User: The target is a ClpX-type ZB domain-containing protein from Planctomycetota, possibly just one domain of it: MAPMQRNENGQVVISCDFCGTDWDQVRPMIEGHRGSVICLDCVKQAIADESAPPSQYSCTMCIRDQLPTKLKQWEPSPRPPAANPTAIICHDCLQQASQAFHRDNDVPWSKPQ

The starting binder is a nanobody (VHH): DVQLVESGGGLVQPGGSLRLSCAASGRFFRYRSMGWFRQAPGKEREFVVAILSDGTTKDAVSLEGRFTISRDNAKNTVYLQINSLRPEDTAVYYCASRMRLGGTSVTEEEDYFYWGQGTLVTVSS

This is the structural model for those sequences.
């Protein structure tokens, strides 16, 4: 398994694909496909820094690889060493993650307008 | 791949009982809140019941406890027990899963990202 999800002493350790930070079962995180994870802090950065992709890419969260290049995407820059080295989130998944956090009464954050 | 597959639907008589199953894929099942929704012919899809990662359940008030959700984390499976079936319970029943690990917001369709294809329950009059 990628370093974002590992077993330590019989426990599964879950880490954000985009920043590499371990989940403490308190910080807000969203699971995507194939065990992918994005945390709220990374969603906030992605909303601020979304840009057009330079070429065709695969979204870490939904695993689609034929995404429209006219839609924005995000990857961390600079990429933290502990993060998934190929993590990229597409616009659609970012919007869905943002909405999920926005509606979550346990999360003191609201999606920007 | 997070995939949800419902089973157990069919034709039942009023007053009967039925147990639906939802098999889920993925490693993080025990951290996800899961829900059941239903859609009767010509109506909007509506919330039925949800189970949080800690086992806490929430149900639609209008269904008055006839619908019980449970989970088996070892089998990555959620169950819906439907008792005292009525003709108005006829619907396609959908299993759904939130993207959010943990958390408690579970009663709205928009809280859920992953959806099964549904299983039809028909209650004969």
């Amino acid at each position: 398994m990628a370093p974002m999800q590992r077993n330590e002493n019989g426990q599964v350790v879950i880490s954000c694909d985009f920043c590499g930070t371990d989940w403490d079962q308190v910080r807000p995180m969203i699971e995507g496909h194939r065990g992918s994870v994005i945390c709220l802090d990374c969603v906030k950065q992605a909303i601020a820094d979304e840009s057009a992709p330079p070429s065709q890419y695969s979204c870490t969260m939904c695993i689609r690889d034929q995404l429209p290049t006219k839609l924005k995407q995000w990857e961390p820059s600079p990429r933290p060493p502990a993060a998934n080295p190929t993590a990229i989130i597409c616009h659609d998944c970012l919007q869905q993650a943002s909405q999920a956090f926005h509606r979550d009464n346990d999360v003191p954050w609201s999606k920007p307008q | 791949d997070v995939q949800l597959v419902e089973s157990g639907g069919g034709l039942v008589q009023p007053g009967g009982s039925l147990r639906l199953s939802c098999a889920a894929s993925g490693r993080f099942f025990r951290y996800r809140s899961m829900g059941w929704f239903r859609q009767a012919p010509g109506k909007e899809r509506e919330f039925v019941v949800a189970i949080l990662s800690d086992g806490t359940t929430k149900d639609a008030v209008s269904l008055e406890g006839r619908f019980t959700i449970s989970r088996d984390n070892a089998k990555n499976t959620v169950y819906l027990q439907i008792n005292s079936l009525r003709p108005e319970d006829t619907a396609v029943y959908y299993c759904a899963s939130r993207m959010r690990l943990g958390g408690t917001s579970v009663t709205e369709e928009e809280d859920y990202f992953y959806w099964g294809q549904g299983t039809l329950v028909t209650v004969s009059s």

Where do the two meet?

Model: The site includes target strand residues Ile14 and Met29 through His33, loop residues Trp23, Pro28, Asp104 and Asp106, and helix residues Gln96 and Arg103. The nanobody reaches it through CDR1 and CDR3, with CDR3 pairing backbone to backbone with target Met29 and Glu31. Numbering is sequential along each chain, rather than by an antibody scheme. All structures and binding outcomes here come from a model, and none is a measurement.

User: What does the first trial, Glu110→Phe in the binder's CDR3, do?

Model: It is predicted to be neutral. Glu110 rests against target Arg103, and so does the phenylalanine, which suggests that this contact does not need a negative charge. The starting design remains the best design so far.

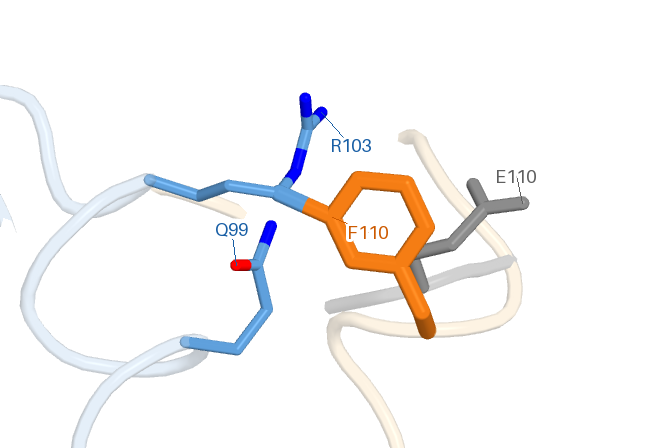
Glu110→Phe beside target Gln99 and Arg103, with the old side chain in gray, the new one in orange and target residues in blue. In every panel, a dashed line is a polar contact in that particular model; a bond that most other predictions lack is treated as absent in the text.

User: How about Leu101→Val, also in CDR3?

Model: That replacement is predicted to impair binding, so leucine stays. Leu101 lies against target Trp23 and Glu31 while its backbone hydrogen-bonds to that of target Met29. With valine, the model cannot place the binder reliably. The shorter side chain may lack the reach to fill this spot.

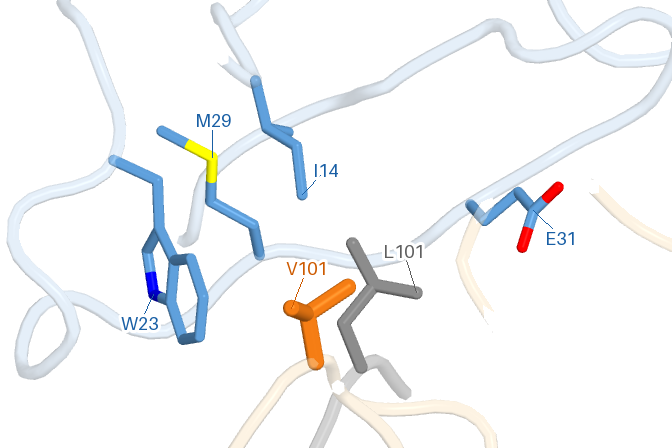
Leu101→Val with target Ile14, Trp23, Met29 and Glu31.

User: And reversing the neighboring charge with Arg100→Asp?

Model: The prediction is roughly neutral, and arginine is retained. Arg100 touches target Pro28 and Ile30 and forms a salt bridge with target Asp104. Aspartate would ordinarily repel that partner, so the contacts do not explain the result. The variant's modelled position is also uncertain, which is reason for caution.

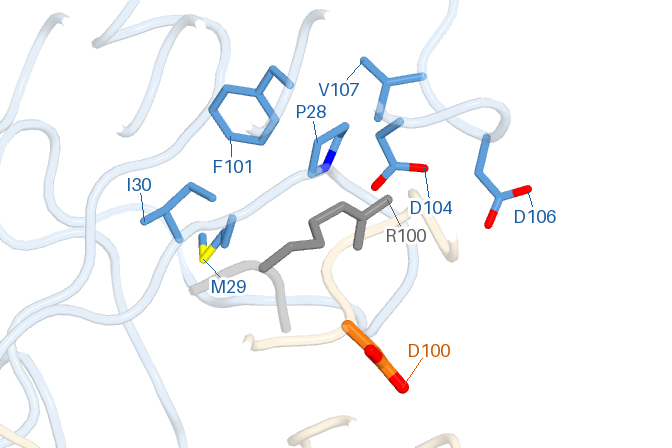
Arg100→Asp laid onto the earlier design's pose, with target Pro28, Ile30, Asp104 and Asp106.

User: What happens with Tyr31→Leu + Leu101→Lys + Thr104→Lys?

Model: The combination is computed to be unfavorable and is dropped. In the starting design, Tyr31 of CDR1 covers target Ile14 and Trp23, Leu101 also meets Trp23, and Thr104 of CDR3 hydrogen-bonds to target Asp106. No dependable arrangement emerges for the variant. Losing a ring and adding charge beside a hydrophobic patch could both cost something, but the effects cannot be separated.

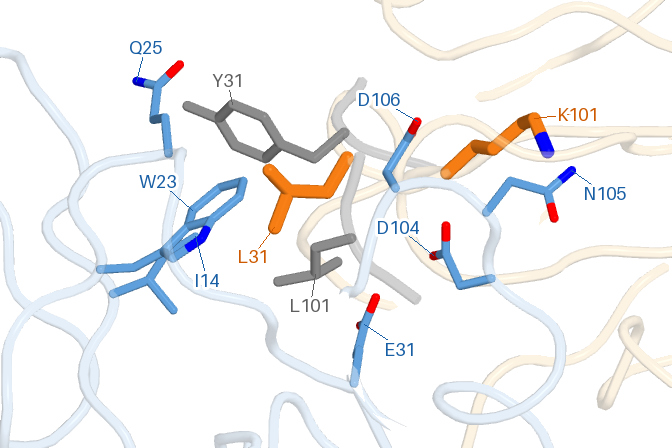
Tyr31→Leu and Leu101→Lys laid onto the earlier design's pose, with target Ile14, Trp23, Gln25 and Glu31.

User: What about Thr107→Gly in CDR3?

Model: This trial is predicted to improve binding greatly, and it becomes the best design so far. Neither residue makes a lasting contact with the target, but the neighbors shift. Binder Ser105 gains a backbone hydrogen bond to target Asp106 and binder Asp111 settles against target Arg103, while Thr104 loses its close packing with Asp106. Glycine allows backbone angles that threonine resists, so it may let the loop fit better.

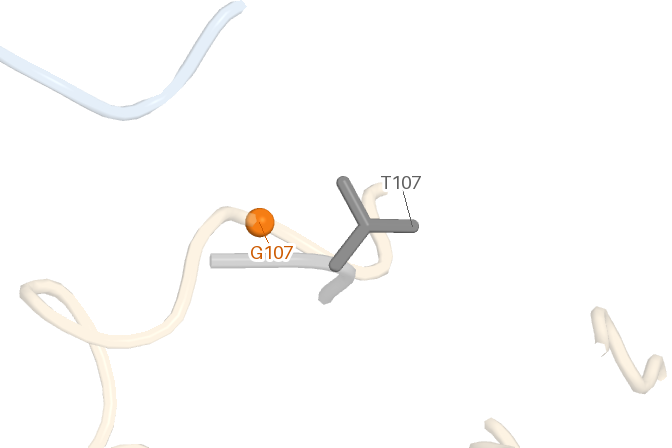
Thr107→Gly with the old binder laid onto the new pose, and no target residue near enough to draw.

User: With Gly107 in place, how does Phe28→Leu + Arg32→Gln + Phe113→Tyr fare?

Model: It is less likely to bind, by the model, and is not kept. In CDR1, Leu28 retains the phenylalanine's contacts with target Ile14, Glu31 and Gly35 but misses Gln5 and Val37. Gln32 offers target Glu31 a hydrogen bond in place of a salt bridge. In CDR3, Tyr113 adds a hydrogen bond to target Gln96. Elsewhere, binder Arg27 loses its hydrogen bond to target Gln5 and Tyr114 leaves target His33. This trial alone cannot assign blame.

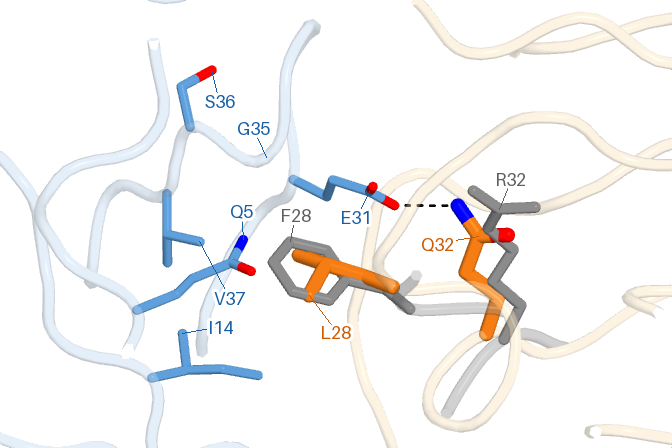
Phe28→Leu and Arg32→Gln with target Gln5, Ile14, Glu31, Gly35 and Val37.

User: And Arg32→Asn by itself?

Model: It is predicted to be deleterious, so arginine stays. The salt bridge to target Glu31 again becomes a hydrogen bond, and a new contact between binder Met99 and target Ala100 does not compensate. Both neutral amides tried here appear in weaker predictions, suggesting that Glu31 prefers a positive partner.

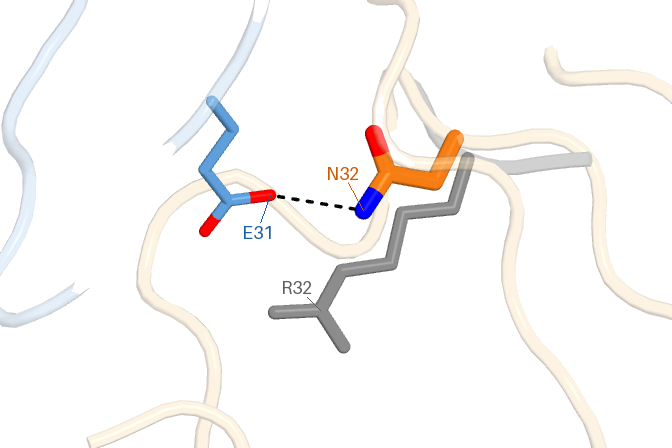
Arg32→Asn facing target Glu31.

User: What does Gly103→Gln do in CDR3?

Model: The model makes this variant far less likely to bind, and it is discarded. Gly103 only grazes target Asp106, yet with glutamine the binder has no well-defined placement. The loop may need glycine's backbone freedom here, or may have no room for a side chain.

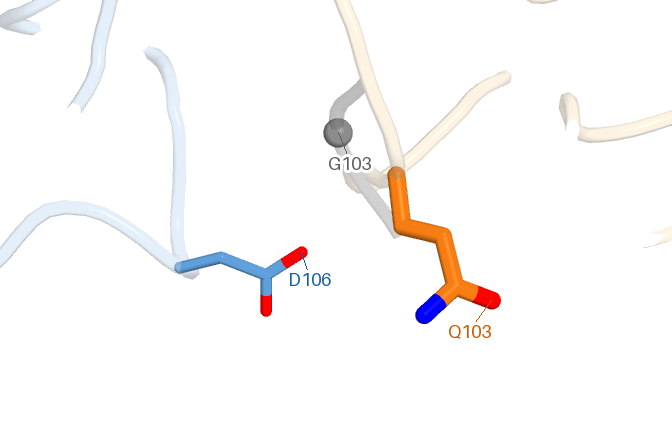
Gly103→Gln near target Asp106.

User: How does Arg100→Val compare with the best design so far?

Model: It is computed to be unfavorable and is not adopted. Valine gives up the contact with target Pro28 and the salt bridge to target Asp104, touching target Ile30 and Phe101 instead. The binder's N-terminus also loses a salt bridge to target Arg34 and a hydrogen bond to His33. The new hydrophobic contacts apparently fall short, although the aspartate result argues against blaming lost charge alone.

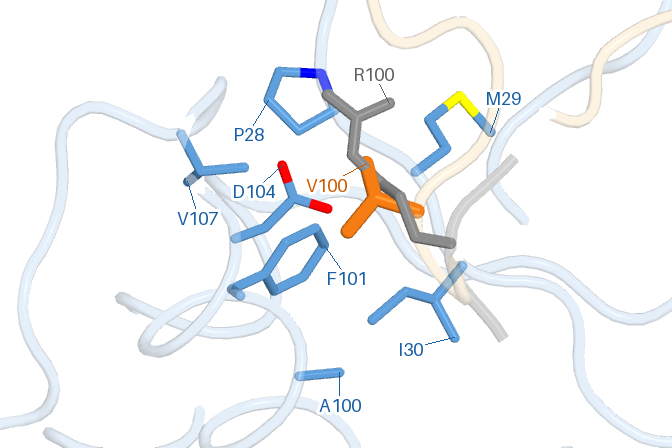
Arg100→Val with target Pro28, Ile30, Phe101 and Asp104.

User: What about Met99→Lys + Arg100→Phe + Tyr114→Leu, all in CDR3?

Model: Together they are predicted to impair binding severely, and none is kept. Met99 normally sits against target Ile30 and Gln96 and pairs with the backbone of target Glu31. Tyr114 hydrogen-bonds to that same backbone and touches target His33, while Arg100 bridges to target Asp104. The variant cannot be positioned with confidence, perhaps because so much changes around one target strand.

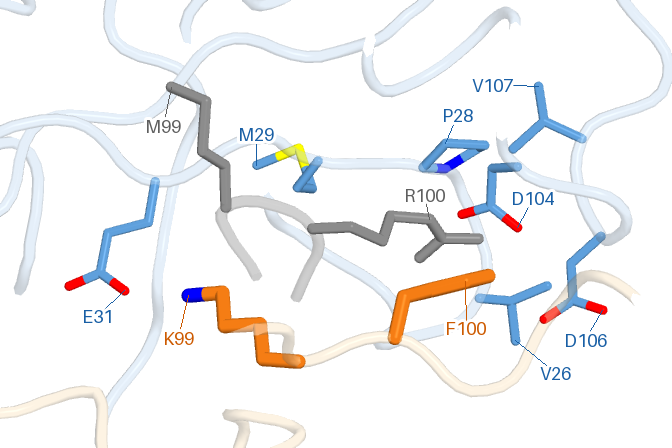
Arg100→Phe and Met99→Lys laid onto the earlier design's pose, with target Pro28, Met29, Glu31 and Asp104.

User: And Met99→Leu + Arg100→Lys + Ser105→Asn?

Model: This set is computed to be strongly unfavorable and is dropped. Leucine preserves the hydrophobic character near target Ile30, lysine the charge near target Asp104, and asparagine the polarity near target Asp106. Even so, the model finds no trustworthy arrangement. Shape may matter as much as chemical class, though no single replacement is isolated.

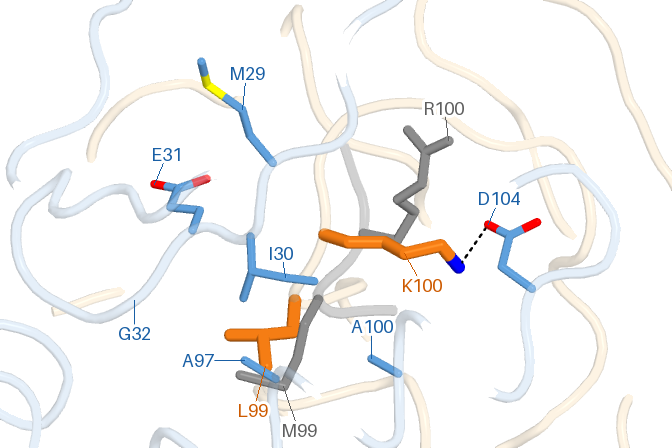
Arg100→Lys and Met99→Leu with target Met29, Ile30, Glu31 and Asp104.

User: What does Arg100→Thr do alone?

Model: It is predicted to be highly deleterious, and Arg100 stays. Threonine has neither arginine's reach along target Pro28 nor its charge for target Asp104, and the complex is left poorly defined. The contacts do not explain why aspartate is tolerated while threonine is not, though aspartate was tried before Gly107 came in.

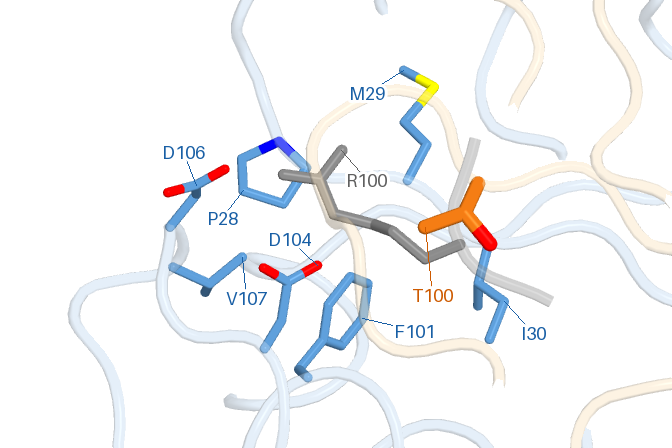
Arg100→Thr with target Pro28, Ile30, Phe101 and Asp104.

User: How about Leu101→Gly?

Model: Binding becomes much less likely, by the model, so leucine remains. Glycine removes the side chain that meets target Trp23 and Glu31, and the binder's placement becomes unreliable. Taken with valine, this suggests that a full-sized hydrophobic side chain helps hold the backbone against target Met29.

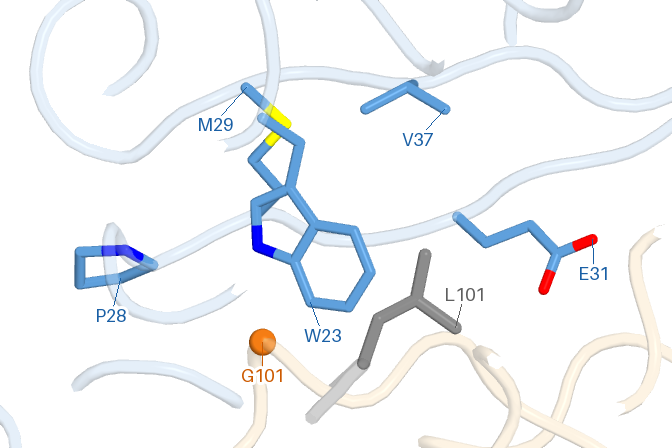
Leu101→Gly with target Trp23, Pro28, Met29 and Glu31.

User: And Phe28→Leu on its own?

Model: It is predicted to be beneficial and joins Gly107 in the best design so far. Leucine keeps target Ile14, Glu31 and Gly35 while giving up Gln5 and Val37, and binder Arg27 also slips off Gln5. Those losses do not explain the gain, though a smaller side chain may sit more comfortably. The earlier setback with Leu28 therefore probably involves Gln32, Tyr113 or the combination.

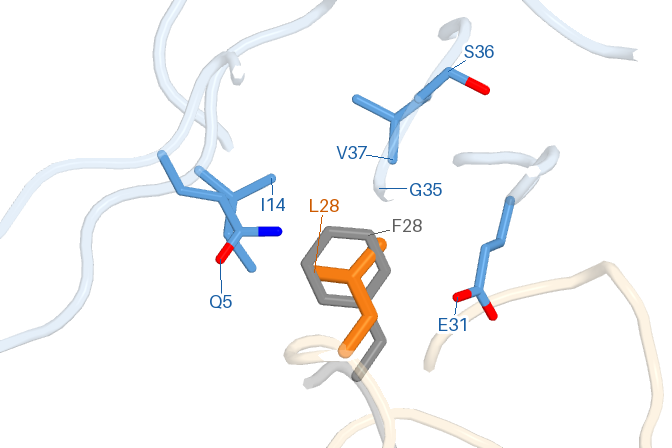
Phe28→Leu with target Gln5, Ile14, Glu31, Gly35 and Val37.

User: From there, what does Arg32→Lys + Met99→Asn + Gly102→Leu give?

Model: The trial is predicted to impair binding and is not carried forward. Lys32 preserves the salt bridge to target Glu31. Asn99 keeps the backbone pairing and the contact with target Ile30, but loses Gln96. In CDR3, Leu102 presses against target Trp23 and Gln25, where glycine only brushed Trp23. Binder Arg100 and Thr104 gain contacts, while Val2, Leu28 and Leu101 lose some. The added bulk may shift the loop, but the cause is not isolated.

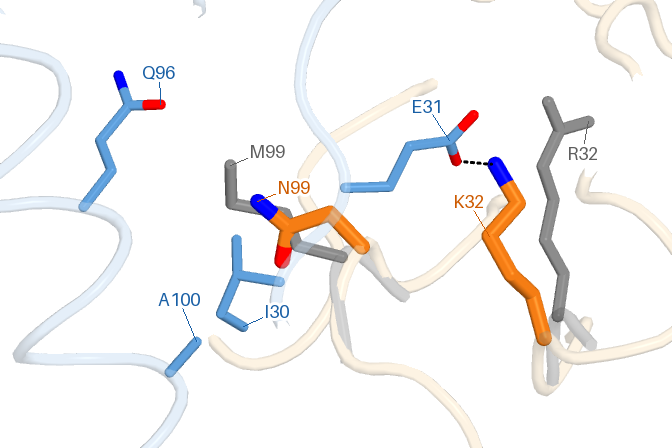
Met99→Asn and Arg32→Lys with target Ile30, Glu31, Gln96 and Ala100.

User: And Arg32→Lys + Met99→Asn + Tyr114→Trp?

Model: This combination is predicted to improve binding, and all three replacements are kept. Lys32 again bridges to target Glu31. Asn99 retains its backbone pairing and adds hydrogen bonds to the Glu31 backbone and target Gln96. Trp114 lies against Glu31, giving up tyrosine's hydrogen bond and its contact with target His33, which binder Asp1 now engages. Binder Arg27 gains a hydrogen bond to target Asn7, while Val2, Leu28 and Leu101 lose contacts as before. The contrast with the preceding trial could reflect adding Trp114, keeping Gly102, or both.

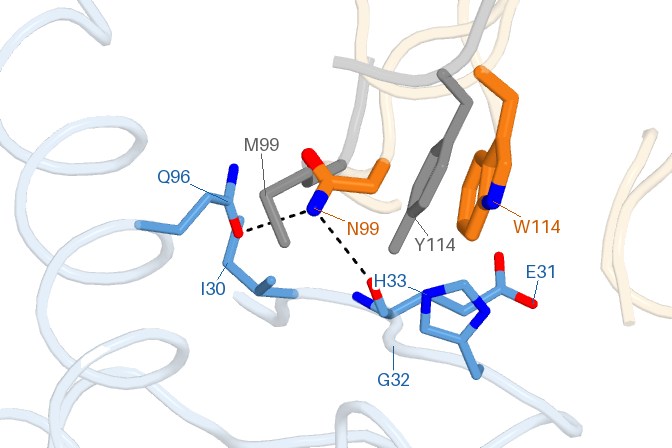
Met99→Asn and Tyr114→Trp with target Ile30, Glu31, His33 and Gln96.

User: Which design is best overall?

Model: The one carrying Phe28→Leu + Arg32→Lys + Met99→Asn + Thr107→Gly + Tyr114→Trp. It is far more likely to bind than the starting design, by the model, and its interface is predicted with confidence.

Its sequence is: DVQLVESGGGLVQPGGSLRLSCAASGRLFRYKSMGWFRQAPGKEREFVVAILSDGTTKDAVSLEGRFTISRDNAKNTVYLQINSLRPEDTAVYYCASRNRLGGTSVGEEEDYFWWGQGTLVTVSS

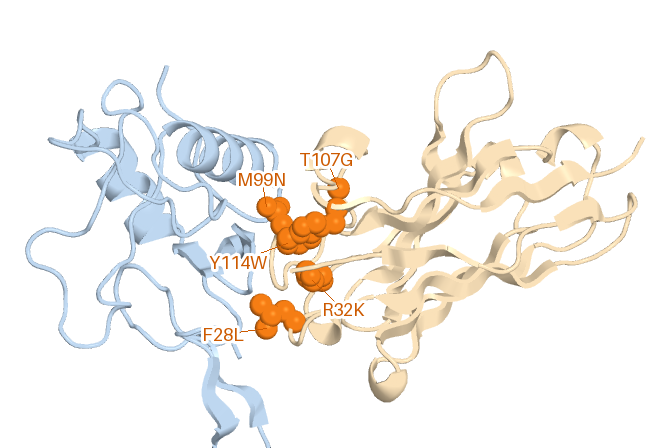
The final complex, with the target in pale blue, the binder in pale orange and side chains that differ from the start as orange spheres.

User: So what does this target want from a binder?

Model: The predictions favor CDR3 pairing its backbone with target Met29 and Glu31 through binder positions 101 and 99. Position 101 suits leucine, which shares target Trp23 with binder Tyr31. Asparagine at 99 and tryptophan at 114 work alongside Lys32, though their separate contributions are unknown. In CDR1, the model prefers leucine at 28 against target Ile14, and a positive side chain at 32 facing target Glu31.

On the other side of the site, binder Arg98 and Arg100 meet target Asp104, Thr104 and Ser105 hydrogen-bond to target Asp106, and Asp111 pairs with target Arg103. Arginine is the best-supported choice at 100, while 110 accepts glutamate or phenylalanine. Glycine is favored at 103 and 107, probably for loop shape.

The predictions argue against shrinking Leu101, putting valine or threonine at 100, using a neutral amide at 32, and adding bulk at 103 or possibly 102.